Mutations in a minibinder against a DUF2262 protein

The target is a DUF2262 domain-containing protein from Enterobacterales, and the sequence here may be one domain of it. The site spans strands, a stretch of helix and several loops, mixing nonpolar side chains with many acidic ones.

Target sequence: MSVNMGFYEDDEGISVDLVLSVFGHFLVQCVNLESDSVDEKMKKDIDFLIKKQKNFSEKIATETQAYSKRIYGTDAKDLILLKVYLSPDEDNEFGFMFSTDLDEEHGIGIKFKGLAVKKIGSGETAFL

Starting binder, a helical design of 64 residues: MSERERERLIGNIAVRALKHLIERARNGDKSLKNARIVLRYGKYYLPPEQFEELREIVYELLNA

This is the structural model for those sequences.
């Protein structure tokens, strides 16, 4: 992965906009929470995210369906990826925040360590 | 979905979660991580007056 990624400063932290095609044909902000500079950890995390996006997508589909059946009594519908969160203090930690037509107020959030699902819940799970 | 709609949905989710974290603090959950997140995201998503109110509540609860 090149150092020429379109990194920019955002109030939440250093960010990059990505099209993760497994989730849609739109830009999604990926923010390294509370960061003030680009470092090698962020570059490695972004590279892992891009290279493993199919694996993430498969696990997310499984976990969100299980979560939605548990919470809403039905399959998850119309999931739209809203934002991706990286941790400044943890390698390979990724939070994905989704909207769903089932519950726009709460959304669905999934936290990963590497490719292992760490937690799933409402949308804030992506950044807590 | 437009960028504006995306930002609105993220904001609504964040504000709801912030209010929930404050209620947990009122019930005795004094997590420093949660307090820091409230202060960070409240700054982004709330009008300044509402943010200052939440900030004061969090500080009072964590220092009680």
């Amino acid at each position: 992965m090149s150092v020429n990624m379109g990194f920019y400063e955002d109030d939440e932290g250093i960010s990059v906009d990505l099209v993760l095609s497994v989730f849609g044909h739109f830009l999604v902000q990926c923010v390294n929470l509370e960061s003030d500079s680009v470092d090698e950890k962020m570059k490695k995390d972004i590279d892992f995210l891009i290279k493993k996006q199919k694996n993430f997508s498969e696990k997310i589909a499984t976990e969100t369906q299980a979560y939605s059946k548990r919470i809403y009594g039905t399959d998850a519908k119309d999931l739209i990826l809203l934002k991706v969160y990286l941790s400044p203090d943890e390698d390979n930690e990724f939070g994905f925040m989704f909207s769903t037509d089932l519950d726009e107020e709460h959304g669905i959030g999934i936290k990963f360590k590497g490719l292992a699902v760490k937690k799933i819940g409402s949308g804030e799970t992506a950044f807590l | 979905m437009s960028e504006r709609e995306r930002e609105r949905l993220i904001g609504n989710i964040a504000v709801r979660a912030l209010k929930h974290l404050i209620e947990r603090a009122r019930n005795g959950d004094k997590s420093l991580k949660n307090a820091r997140i409230v202060l960070r995201y409240g700054k982004y998503y709330l009008p300044p007056e509402q943010f200052e109110e939440l900030r004061e509540i969090v500080y009072e609860l964590l220092n009680a």

All structures and outcomes here are computed predictions, not experimental measurements. Mutations are always in the binder, and each candidate is built from and compared with the best design so far, called the reference.

Q: Do Ile13Arg and Arg16Tyr together leave the binder's affinity intact?

A: No, predicted affinity drops sharply. In the reference's first helix, Ile13 rests against target Met97, His106 and Gly123, while Arg16 hydrogen-bonds to target Ser122 and forms a salt bridge with Glu124. The candidate cannot be placed reliably. Crowding at 13 and lost charge at 16 are both possible causes.

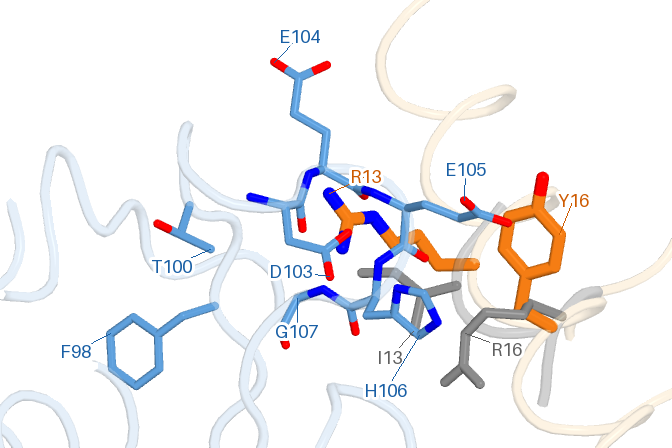
Ile13Arg and Arg16Tyr overlaid on the reference pose, with old side chains gray, new ones orange and target residues, including Glu104, Glu105 and His106, blue. In every panel, a dashed line is a polar contact in that particular model; some don't hold up in repeat predictions, and the text doesn't count them.

Q: Where does the candidate with Leu9Gly and Tyr41Phe stand relative to the reference?

A: Far behind in predicted binding, with no dependable pose. Glycine removes the first-helix side chain that touches target Leu82 and may loosen the helix. In the second helix, phenylalanine lacks the hydroxyl with which Tyr41 can bond to target Glu12. Either loss could be responsible.

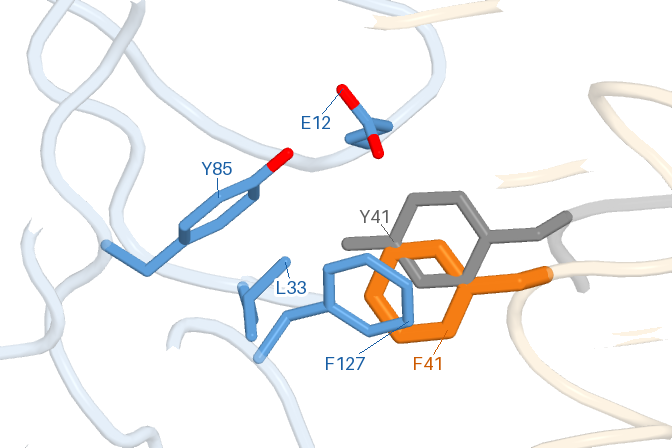
Tyr41Phe beside target Glu12, Leu33, Tyr85 and Phe127.

Q: Arg16His: keep or toss, binding-wise?

A: Either. Predicted binding is about the same, and the reference stays. Histidine gives up arginine's links to target His106, Ser122 and Glu124 but hydrogen-bonds to Glu105. This suggests that a shorter polar side chain can serve here without a full positive charge.

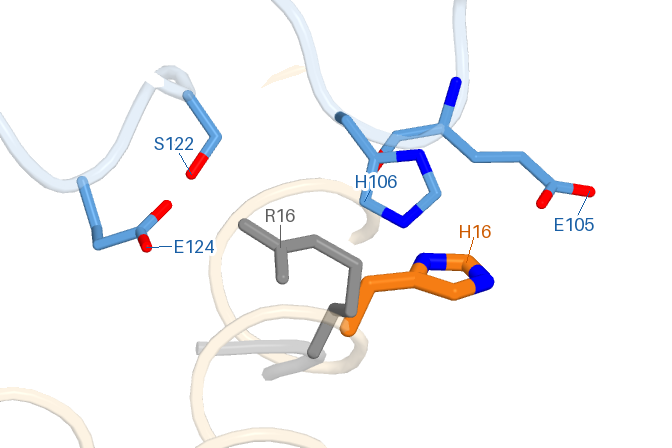
Arg16His with target Glu105, His106, Ser122 and Glu124.

Q: Does Leu9Trp affect how the binder binds the target?

A: It seems to: predicted binding weakens. Tryptophan retains leucine's contact with target Leu82 and also reaches Ser99, Thr100, Asp103 and Glu104, while binder Arg16 switches its salt bridge from target Glu124 to Glu105. The added surface is polar, so covering it with a bulky ring may cost more than it returns.

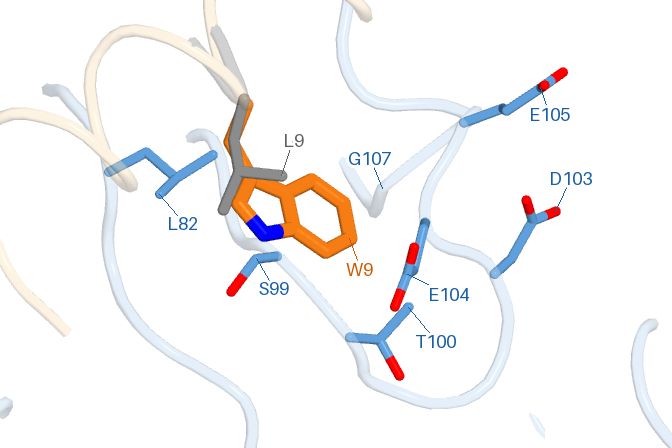
Leu9Trp among target Leu82, Ser99, Thr100, Asp103 and Glu104.

Q: Does Ile13Val leave affinity intact?

A: No, modelled affinity falls steeply, and no reliable pose emerges. Valine is just one carbon smaller than isoleucine and similarly nonpolar. The likely inference is that the fit against target Met97, His106 and Gly123 depends on isoleucine's full reach.

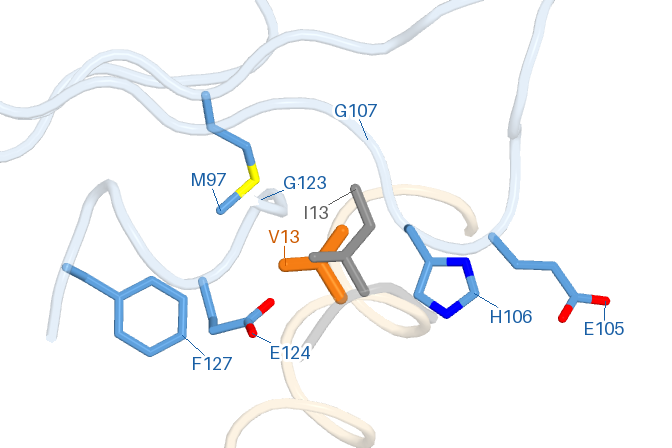
Ile13Val near target Met97, His106, Gly123 and Phe127.

Q: Where does Tyr44Lys stand relative to the reference?

A: Ahead in predicted binding, so it becomes the reference. On the second helix, tyrosine lies against target Asp11 and Glu12 and hydrogen-bonds to their backbone. Lysine still touches both and forms salt bridges with target Asp10 and Asp11. A flexible, positive side chain appears to suit this acidic cluster.

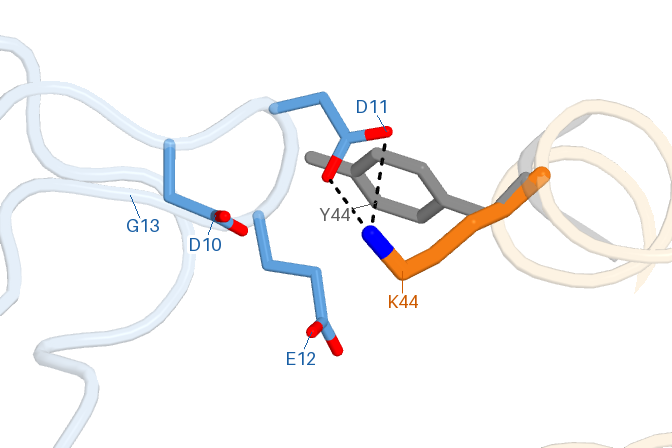
Tyr44Lys with target Asp10, Asp11, Glu12 and Gly13.

Q: Arg8Lys: keep or toss?

A: Either. Computed binding is essentially unaffected, and Arg8 stays. Neither side chain at this first-helix position holds a steady target contact in this comparison, and the charge is conserved. Binder Arg16 stops resting on target Glu105, at no apparent cost.

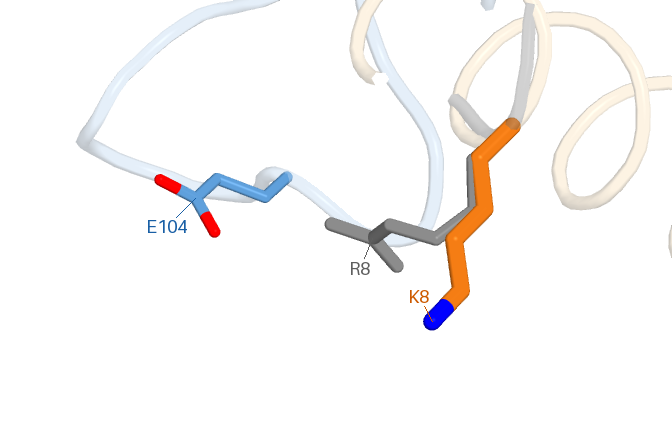
Arg8Lys shown with target Glu104.

Q: Do Arg36Met and Arg40Gly together affect binding?

A: They seem to: predicted binding weakens greatly, leaving no trustworthy pose. Both arginines sit on the second helix and form salt bridges with target Glu34, which neither replacement can do. Losing that pairing is a plausible cause, though glycine may also destabilize the helix, and the two mutations cannot be judged separately.

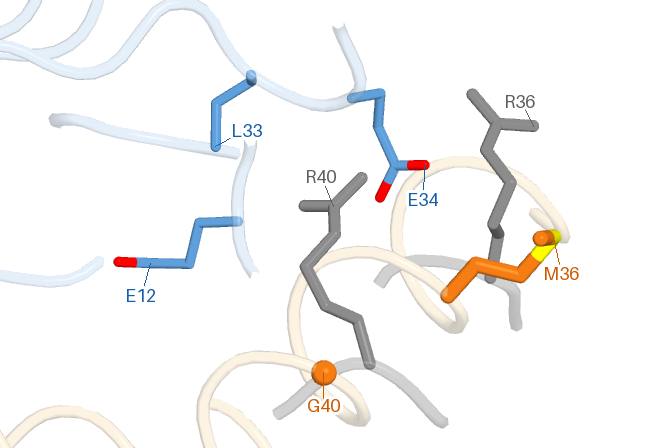
Arg36Met and Arg40Gly beside target Glu12, Leu33 and Glu34.

Q: Do Arg16Gln and Asn34Asp together leave affinity intact?

A: Predicted affinity actually increases, and both join the reference. Gln16 still lies against target Glu105 and His106, trading arginine's salt bridge with Glu105 for a hydrogen bond to His106. On the second helix, Asp34 touches target Leu128, where asparagine has no steady contact. Elsewhere, binder Arg8 gains a salt bridge with target Glu104, and binder Asn12 bonds to that residue's backbone, although binder Tyr41 loses its hydrogen bond to target Glu12. The first helix may sit better along the acidic loop, but neither mutation can claim the gain alone.

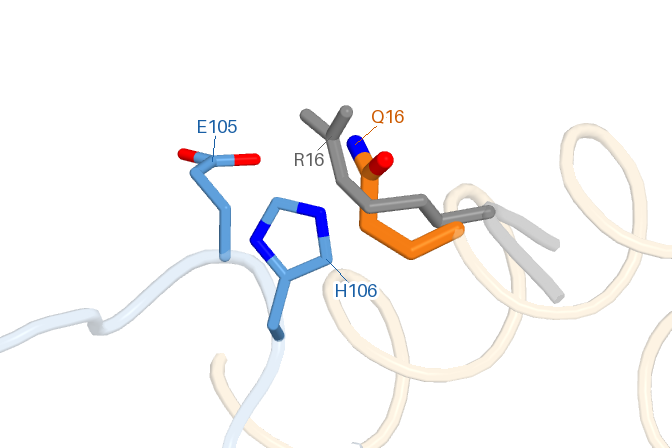
Arg16Gln with target Glu105 and His106.

Q: Where does the candidate with Arg36Lys and Lys44His stand?

A: Far behind the reference in modelled binding. Arg36 pairs with target Glu34, whereas lysine only grazes it despite having the same charge. In the reference, Lys44 forms salt bridges with target Asp10 and Glu12 and a hydrogen bond with Gln29; histidine merely brushes target Asp11. Both replacements are shorter, and histidine is mostly neutral, so reach and charge may each contribute.

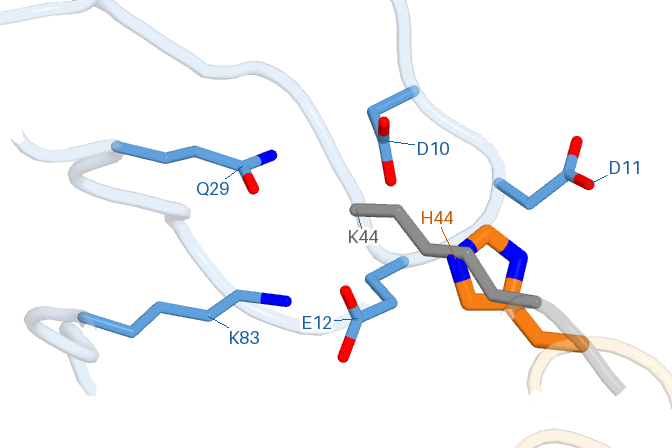
Lys44His among target Asp10, Asp11, Glu12, Gln29 and Lys83.

Q: Arg6Met: keep or toss?

A: Either. Predicted binding is about level, so Arg6 remains. Near the start of the first helix, methionine preserves the contact with target Phe26 but drops arginine's hydrogen bonds to the backbone of target Leu81 and Leu82. Those bonds apparently offer little net benefit, perhaps because water can replace them.

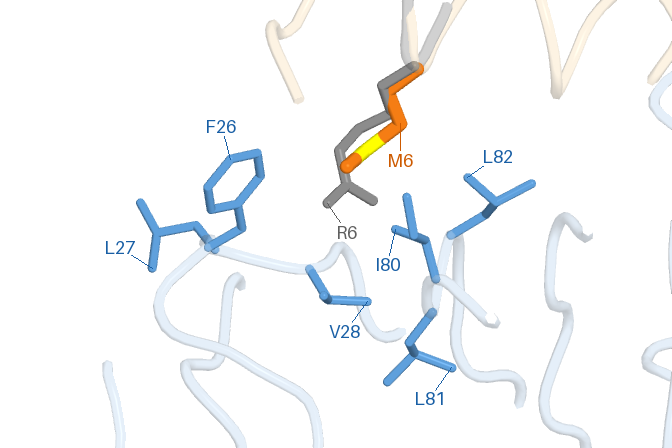
Arg6Met near target Phe26, Ile80, Leu81 and Leu82.

Q: Do Arg6Pro and Ile13Thr together affect binding?

A: They seem to: computed binding is much weaker, and the binder shifts on the target. Pro6 has no lasting target contact and may distort the helix. Thr13 leaves target Met97 and Gly107, lying instead against Gly123, Glu124 and Phe127, while binder Ile10 loses target Leu82. The result agrees with position 13's sensitivity to shortening, though proline may share the blame.

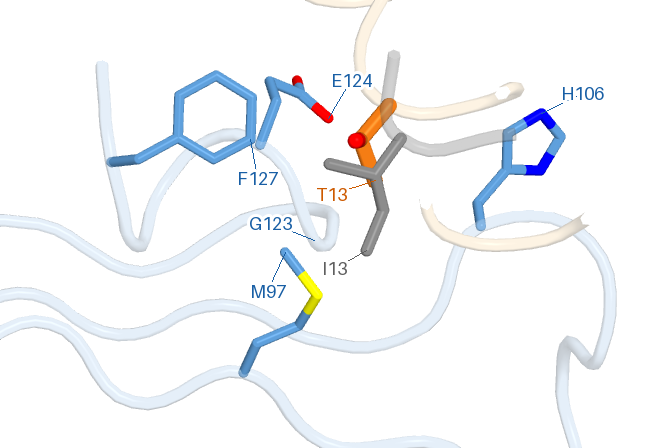
Ile13Thr with target Met97, Gly123, Glu124 and Phe127, the old binder overlaid on the new pose.

Q: Does Asp34Pro leave affinity intact?

A: No, expected affinity drops a long way. Aspartate rests against target Leu128, which proline scarcely reaches. Binder Ile13 also loses target Gly107, and binder Tyr41 loses target Lys83. Proline cannot donate a backbone hydrogen bond, so a disturbed second helix may matter more than these modest contact changes.

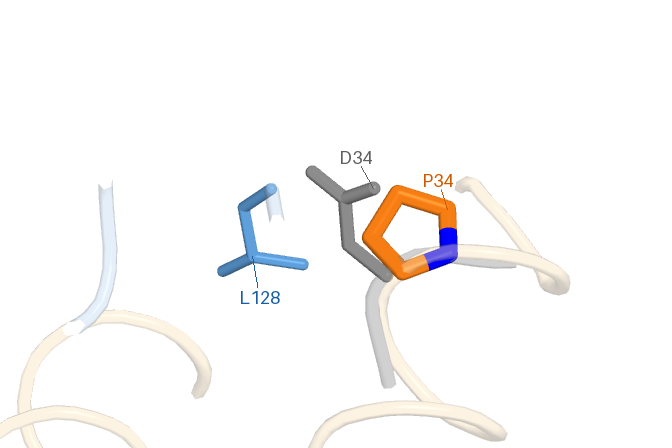
Asp34Pro beside target Leu128.

Q: Where does Gln16Leu stand relative to the reference?

A: Behind in predicted binding. Leucine still touches target His106 but loses the hydrogen bond to it and the contact with Glu105. Arginine, histidine and glutamine all make polar interactions from this position, which suggests that a purely nonpolar side chain is a poor match.

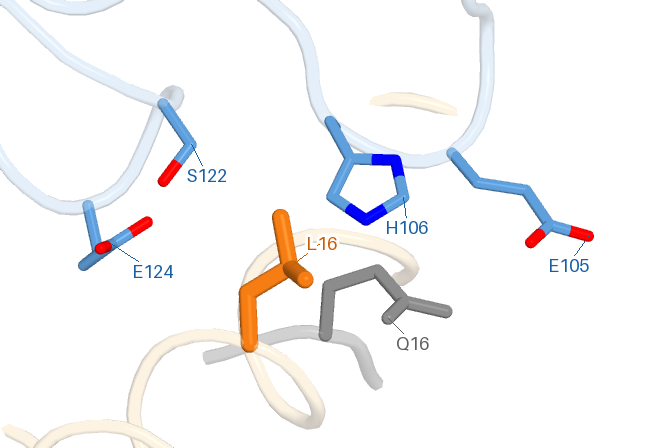
Gln16Leu with target Glu105, His106, Ser122 and Glu124.

Q: Val38Thr with Leu61Val: keep or toss?

A: Keep; predicted binding improves, and both are carried forward. On the second helix, Val38 lies against target Leu128, while threonine only skims Phe127 and Leu128. Position 61, on the binder's third helix, has no steady target contact before or after. The contacts do not explain the gain, and either mutation could account for it.

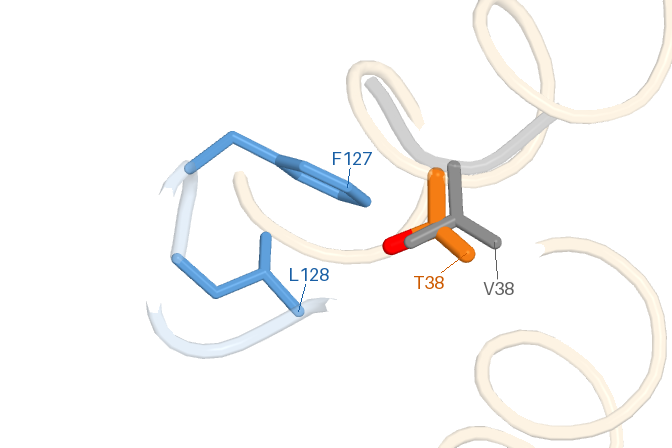
Val38Thr beside target Phe127 and Leu128.

Q: Do Ile10Asp and Ile13Tyr together affect binding?

A: They seem to: modelled binding weakens severely, and the pose becomes uncertain. In the reference's first helix, Ile10 rests on target Leu82 and Lys83, and Ile13 fits against target Met97, Gly107 and Gly123. Aspartate probably brings a charge into nonpolar packing, while tyrosine may be too large for its space; their effects are not separated.

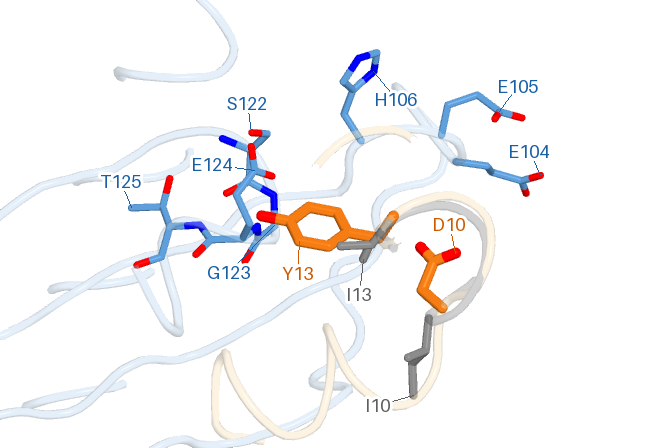
Ile10Asp and Ile13Tyr overlaid on the reference pose, with target Glu105, His106, Gly123 and Glu124.

The best design overall carries Arg16Gln, Asn34Asp, Val38Thr, Tyr44Lys and Leu61Val, and is predicted to bind far better than the start.

Final sequence: MSERERERLIGNIAVQALKHLIERARNGDKSLKDARITLRYGKKYLPPEQFEELREIVYEVLNA

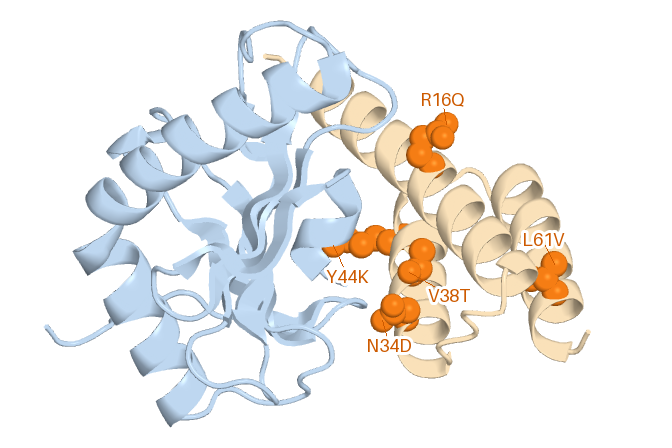
The whole final complex, with the target pale blue, the binder pale orange and side chains that differ from the start as orange spheres.

The predictions favor a closely fitted nonpolar center with polar and positive side chains around it. Binder position 13 prefers isoleucine against target Met97, Gly107 and Gly123: every candidate that replaces it fares far worse, even with valine alone. Binder Ile10 packs against target Leu82, and binder Ile37 and Tyr41 meet target Phe127, although none of the three is tested singly.

Around that center, the models favor long, positive side chains on the second helix: Lys44 facing target Asp10 and Glu12, and Arg36 and Arg40 facing target Glu34, with the evidence for the arginines coming from paired mutations. Position 16 suits a polar side chain that can hydrogen-bond to target Glu105 or His106. Gln16 with Asp34, and Thr38 with Val61, are favored as pairs in the binder, while position 6 tolerates methionine and position 8 tolerates lysine in the setting tried. The predictions argue against tryptophan at 9, a change of shape at 13, leucine at 16, proline at 34, and giving up the second helix's salt bridges.